The target was a bacterial toxin, or possibly one domain of it, with the sequence: MLDFEEVINADFECSEEKNDWLKRTRRLSFEGAVRHIRQREILDADDHPNQERYPGQVMIVVNIENYAHLVPAVKTGSGYFLKTVIPSRKATRDYLR

The starting design was a 63-residue minibinder: GKSMAEIIEEYFKNNPKEMEELVDMELNGAASSETISKFPELGITEEQYVILADFVEKYIAER

A model of the two together, with the target as the first chain:
Amino acid sequence: MLDFEEVINADFECSEEKNDWLKRTRRLSFEGAVRHIRQREILDADDHPNQERYPGQVMIVVNIENYAHLVPAVKTGSGYFLKTVIPSRKATRDYLR
Amino acid sequence: GKSMAEIIEEYFKNNPKEMEELVDMELNGAASSETISKFPELGITEEQYVILADFVEKYIAER
Repeated sequence: MLDFEEVINADFECSEEKNDWLKRTRRLSFEGAVRHIRQREILDADDHPNQERYPGQVMIVVNIENYAHLVPAVKTGSGYFLKTVIPSRKATRDYLR
Repeated sequence: GKSMAEIIEEYFKNNPKEMEELVDMELNGAASSETISKFPELGITEEQYVILADFVEKYIAER
């Protein structure tokens, strides 16, 4: 399990192309997800269990408007590169219900 | 004919083990080129990868 304080205060990077897609398709954005992370709305943050195959991969679970979102990411030098933001019915059930 | 989205949906409906693999690759942040090469039967180009990504992320979202 990751240290939530480290994640809350980390630097975050992302693809602008993916960010535009999230805004257009899901009305989400990486900056919105980061805002919720910085506001301590992290429900979970953990390393991927298969670090041998996926070194540096993590999963951040964040609460956005009472719905859990999966934020797969990869550790960078001083923070994380965010891959996507997926609203998850299962994670909402598991973490918020 | 069939759209790429329809081809993708039909393929994974008929190949449940491959669906599980696609989900795993998406959740672990596999590169688009890696994912495309894993499913050569689909004939997806890099430009079409967004269609595959949208499909799998919706599947993850709703399970």

The site combined nonpolar and basic side chains. From binder helix 2, L27 lay against target M59, while N28 hydrogen-bonded to target H48 and rested on Y54. From helix 4, V50 and D54 covered target W21, E57 formed salt bridges with target K18 and R26, I60 met target I86, and the A61 and E62 backbones hydrogen-bonded to target R89. All structures and binding outcomes here were computed rather than measured. Each round modified the best design so far, termed the reference.

## Round 1

K38→D/A61→E was computed to be strongly negative for binding. Binder K38 had no stable contact, whereas A61 had bonded backbone to backbone with target R89. The variant could not be placed reliably, leaving the cause unclear.

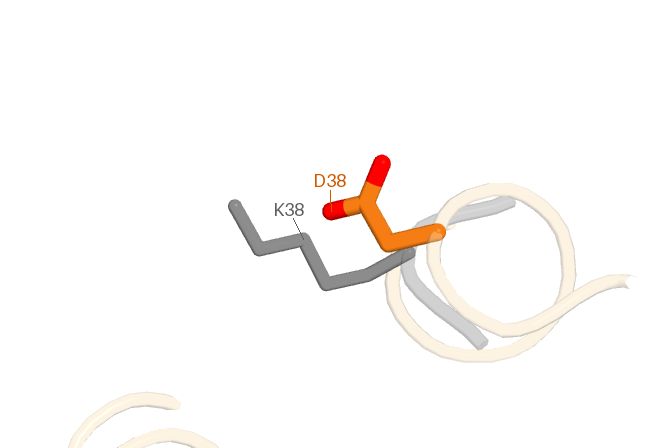
K38→D overlaid on the reference pose, old side chain gray and new orange, with no target residue (otherwise blue) near enough to draw. These views use one predicted model apiece and draw its polar contacts as dashes; a bond that most other predictions lack is treated as absent in the text.

## Round 2

Predicted binding after K58→Q/A61→R/E62→K was much weaker. Binder A61 and E62 had held target R89 through their backbones, while K58 had no lasting partner. No dependable pose emerged, perhaps because the new positive charges repelled R89.

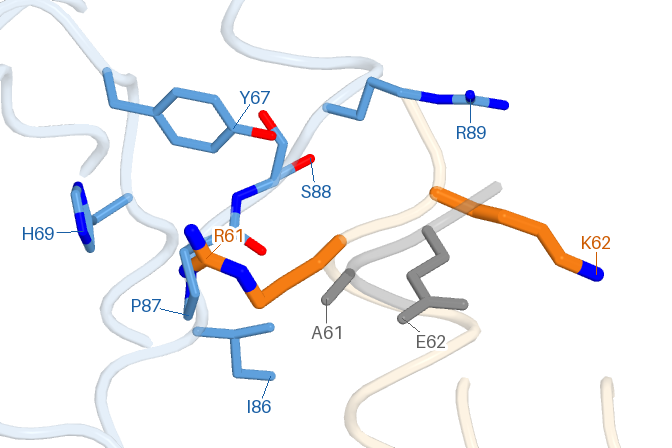
A61→R/E62→K overlaid on the reference pose near target I86, P87, S88 and R89.

## Round 3

L27→Y/V50→A/E62→K was predicted to weaken binding greatly. Binder L27 and V50 had made nonpolar contacts with target M59 and W21. Tyrosine may have crowded the first and alanine uncovered the second, although the variant's placement was uncertain.

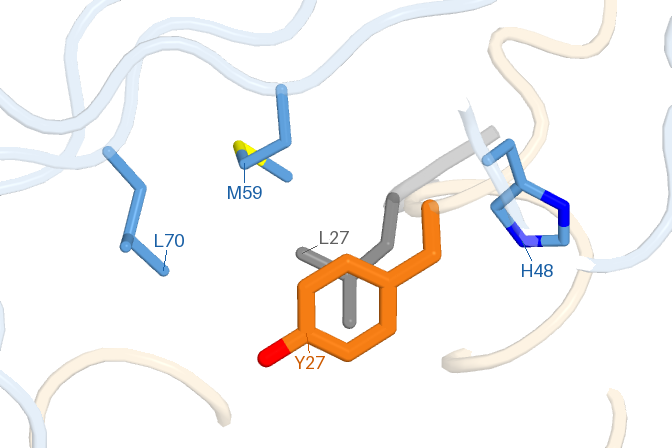
L27→Y overlaid on the reference pose near target H48, M59 and L70.

## Round 4

Against the reference, E26→R/E57→T was computed to be highly unfavorable. Binder E26 had only grazed target T84, but E57 had paired with target K18 and R26. Removing that acid while adding a positive charge nearby plausibly explained the lack of a credible pose.

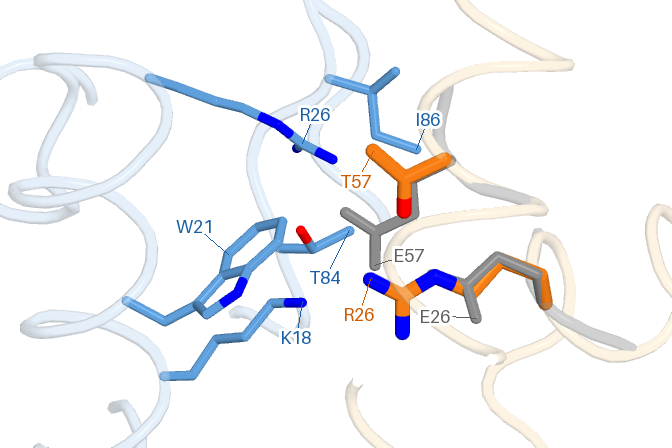
E26→R/E57→T overlaid on the reference pose near target K18, R26 and T84.

## Round 5

Modelled binding after L27→F/R63→T was far weaker. Binder L27 had rested on target M59, and R63 had only brushed target R89, K90 and R93. The complex became ill-defined; a rigid ring may have fitted poorly at position 27, but the substitutions were not separated.

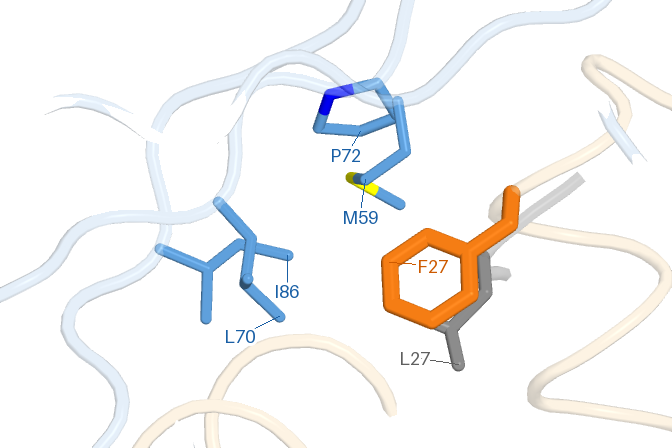
L27→F with target M59, L70, P72 and I86.

## Round 6

N28→S/Y49→W/D54→S sharply weakened predicted binding. No reliable arrangement was found. The short serines may have failed to reach target H48 and Y54 (from position 28) and W21 (from position 54), while tryptophan added bulk at a position with no persistent contact.

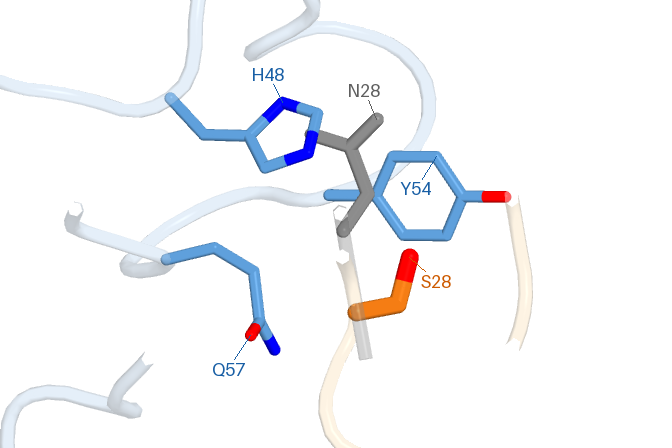
N28→S with target H48, Y54 and Q57.

## Round 7

The computed effect of N28→D/A61→K on binding was negative. Aspartate lacked the donor group of the amide that had bonded to target H48, and lysine would have brought a like charge toward target R89. Either could have contributed, but the new contacts were unresolved.

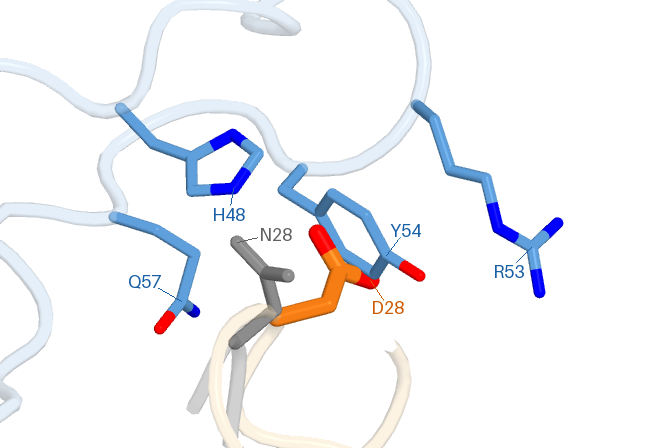
N28→D overlaid on the reference pose near target H48, R53, Y54 and Q57.

## Round 8

Binding after E26→L/N28→S was expected to be much weaker. The variant had no trustworthy pose. Binder E26 had been marginal, so shortening N28 beside target H48 and Y54 was a plausible, though unisolated, cause.

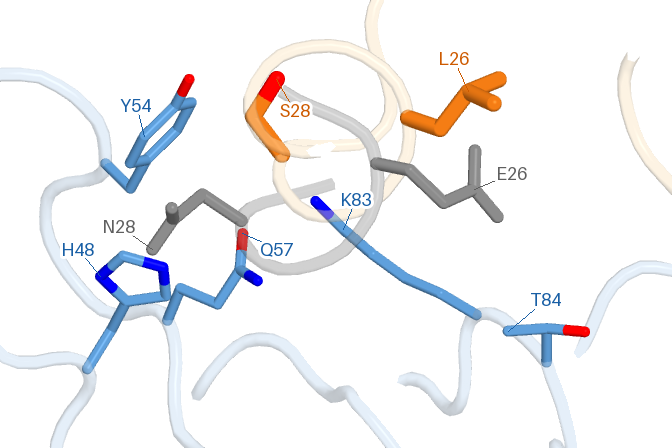
E26→L/N28→S with target H48, Y54, K83 and T84.

## Round 9

V50→Y/I60→E greatly reduced modelled binding. Binder V50 and I60 had lain against target W21 and I86. A larger ring beside the former or a charge against the nonpolar latter may have prevented a well-defined complex.

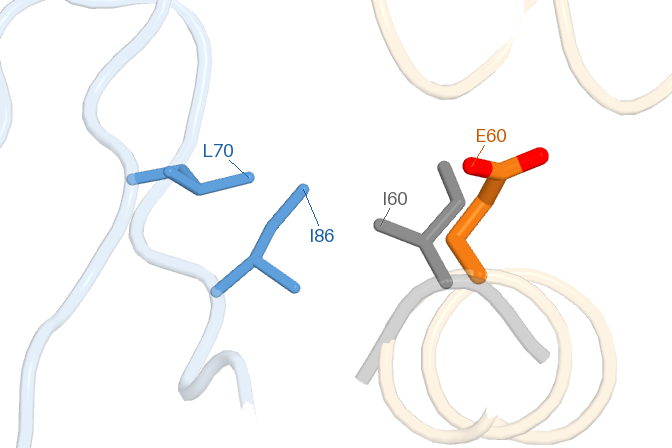
I60→E with target L70 and I86.

## Round 10

E26→Y/E46→F/Q48→E was computed to be positive for binding. Binder Y26 hydrogen-bonded to target K18, where glutamate had merely skimmed T84. Position 46, previously unengaged, now set a ring against target E17, K18 and W21, while position 48 remained free. Elsewhere, binder D24 gained a salt bridge to target R53, and binder Y49 a hydrogen bond to K18. The new aromatics probably helped by covering more surface, though neither was tested alone. All three substitutions entered the reference.

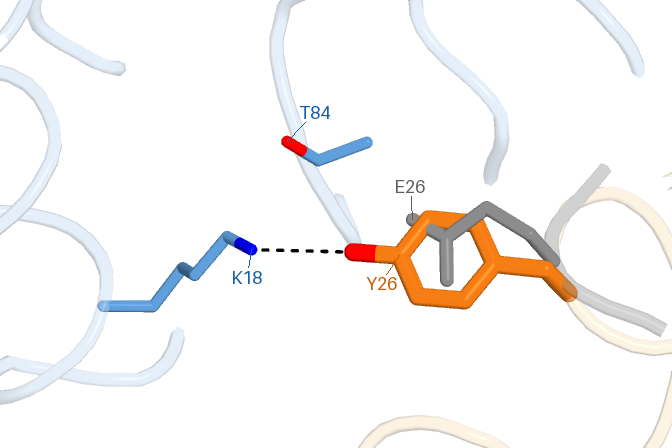
E26→Y with target K18 and T84.

## Round 11

Predicted binding after Y26→E/T35→V/F46→E was far weaker. The reversions removed the rings that had engaged target E17, K18 and W21, and the binder could no longer be positioned with confidence. Since binder T35 had no stable contact, this supported a role for one or both aromatics.

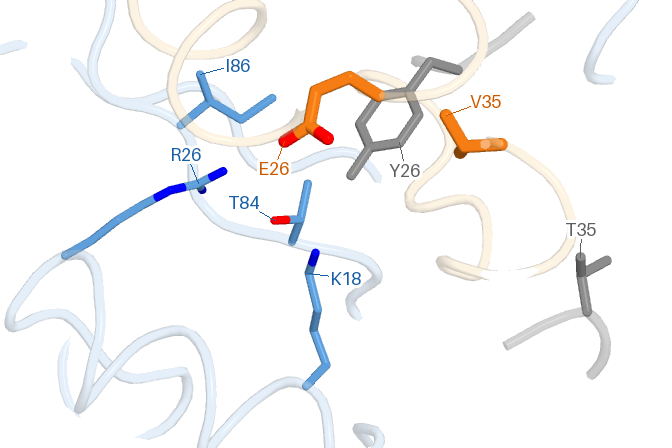
Y26→E/T35→V with target K18, R26, T84 and I86.

## Round 12

L27→M/G43→K strengthened predicted binding. Binder L27 had contacted target M59 and, through its backbone, K83; M27 instead lay against target P72, and the pose shifted. Binder Y26 exchanged its bond to K18 for contact with target I86, Y49 and A53 settled onto target W21, and N28 left target H48. Position 43 was unengaged before and after, suggesting that flexible, unbranched methionine allowed the reseating, although an indirect effect of lysine remained possible. Both substitutions were carried forward.

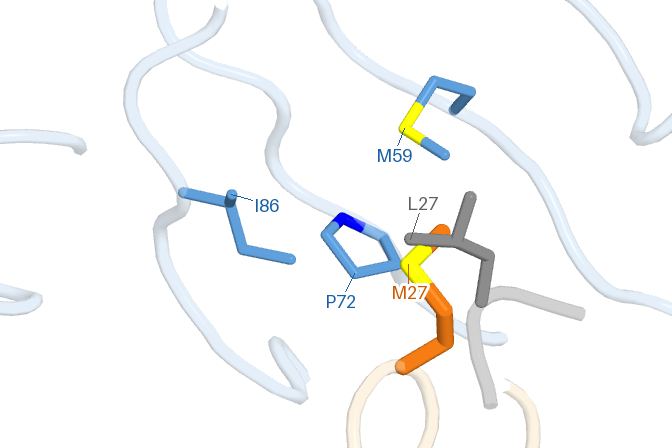
L27→M with target M59, P72 and I86.

## Round 13

Relative to the new reference, G1→M/N28→S was computed to be negative for binding. Binder N28 had by now formed hydrogen bonds with target Q57 and K83, whereas S28 scarcely reached Y54 and K83. Position 1 had no regular partner in either design, so the lost bonds were the likely cause.

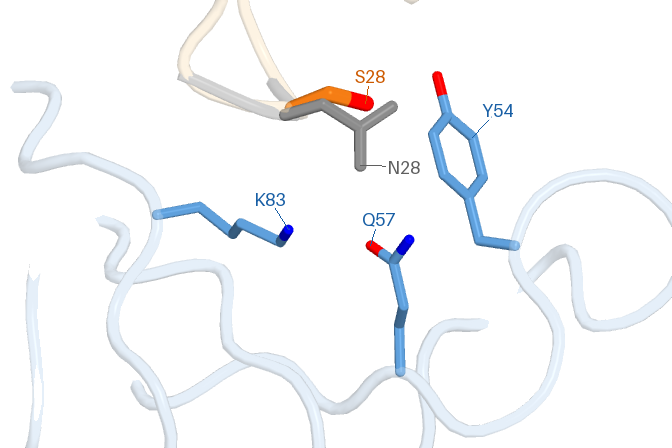
N28→S with target Y54, Q57 and K83.

## Round 14

Modelled binding after V50→P/E57→R/R63→N was much weaker. Binder V50 and R63 had been peripheral, but E57 had paired with target R26 and leaned on I86. Charge reversal there, or proline distorting helix 4, could account for the absence of a convincing pose.

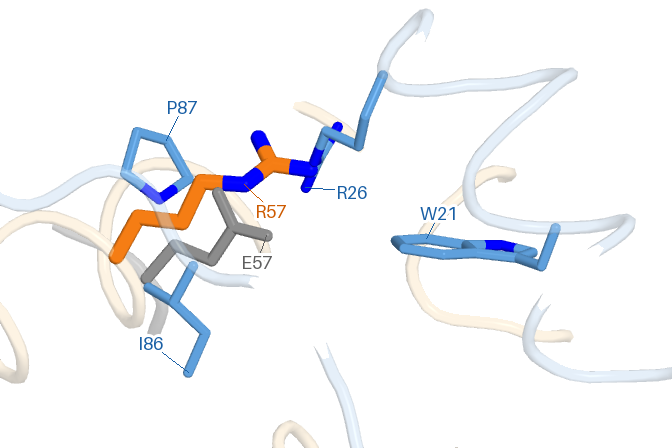
E57→R overlaid on the reference pose near target W21, R26 and I86.

## Round 15

N28→L/A30→Y was predicted to weaken binding severely. Binder L28 rested on target Y54, but its nonpolar side chain could not replace the hydrogen bonds to Q57 and K83. Binder A30's backbone bond to target K18 also gave way to a glancing contact from tyrosine. Added bulk apparently compensated poorly for these polar interactions.

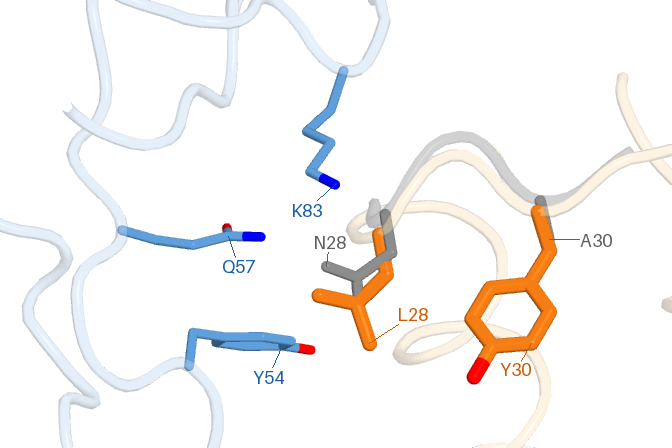
N28→L/A30→Y with target Y54, Q57 and K83.

## Round 16

The computed effect of Y49→H/V50→L/E62→S was strongly negative. Binder position 49 traded contact with target W21 for a hydrogen bond to E17, L50 moved against both, and position 62 lost a faint contact with target K90. In the shifted pose, binder E57 gained target K18 and T84, but binder Y26, A53 and A61 lost I86, W21 and K90, respectively. The losses appeared to outweigh the gains.

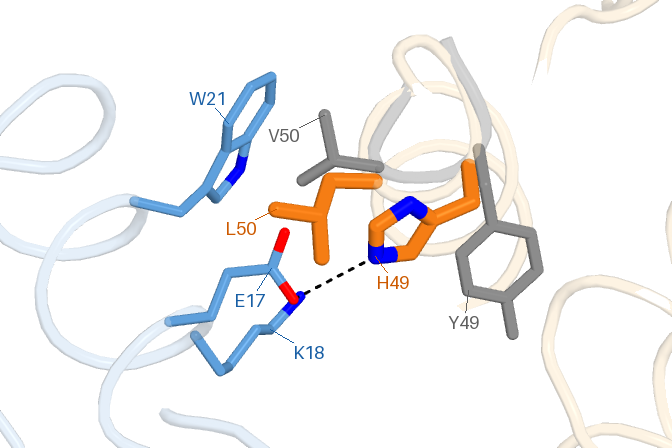
Y49→H/V50→L with target E17, K18 and W21, the old binder overlaid on the new pose.

## Round 17

Binding after M27→L/N28→S/F46→E was predicted to be far weaker. Binder position 27 returned from target P72 to M59, and S28 engaged target H48 and Y54 instead of Q57 and K83. Binder E62 regained its backbone bond to target R89, but D24 lost its bonds to target R53 and Y54, and Y49 left W21. Neither F46 in the reference nor E46 had a stable contact, so any effect there was presumably indirect.

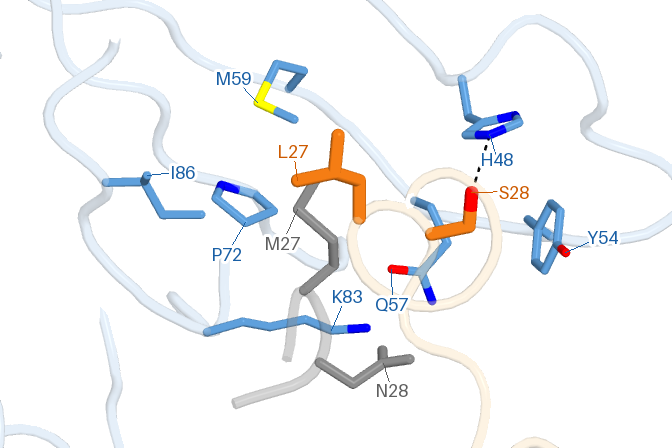
M27→L/N28→S with target H48, Y54, Q57, M59, P72 and K83.

## Final design and target preferences

The best design came from round 12: GKSMAEIIEEYFKNNPKEMEELVDMYMNGAASSETISKFPELKITFEEYVILADFVEKYIAER

It carried E26→Y/L27→M/G43→K/E46→F/Q48→E and was predicted to bind far better than the starting design, with a confidently modelled interface.

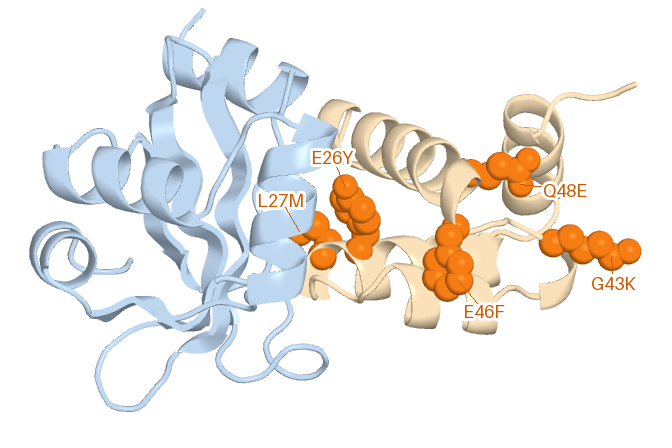
The final complex, target pale blue and binder pale orange, with substituted side chains as orange spheres.

The predictions favored a nonpolar binder surface, with Y26 and I60 against target I86, M27 against target P72, and Y49 and A53 against target W21. They also favored acids facing the target's arginines: binder E20 and D24 at R53, and D54 and E57 at R26. An amide was preferred at binder position 28, reaching target Q57 and K83, and every variant replacing it fared worse. Alanine suited binder positions 30 and 61, whose backbones bonded to target K18 and to R89 and K90, respectively. Binder F46 was retained, although its final role was unclear.

The predictions disfavored variants with aromatics at binder positions 27 or 30, loss of the acid at 57, a charge at 60 or 61, lysine at 62, or proline within helix 4. Because substitutions were always made in combination, each of these preferences remained an inference.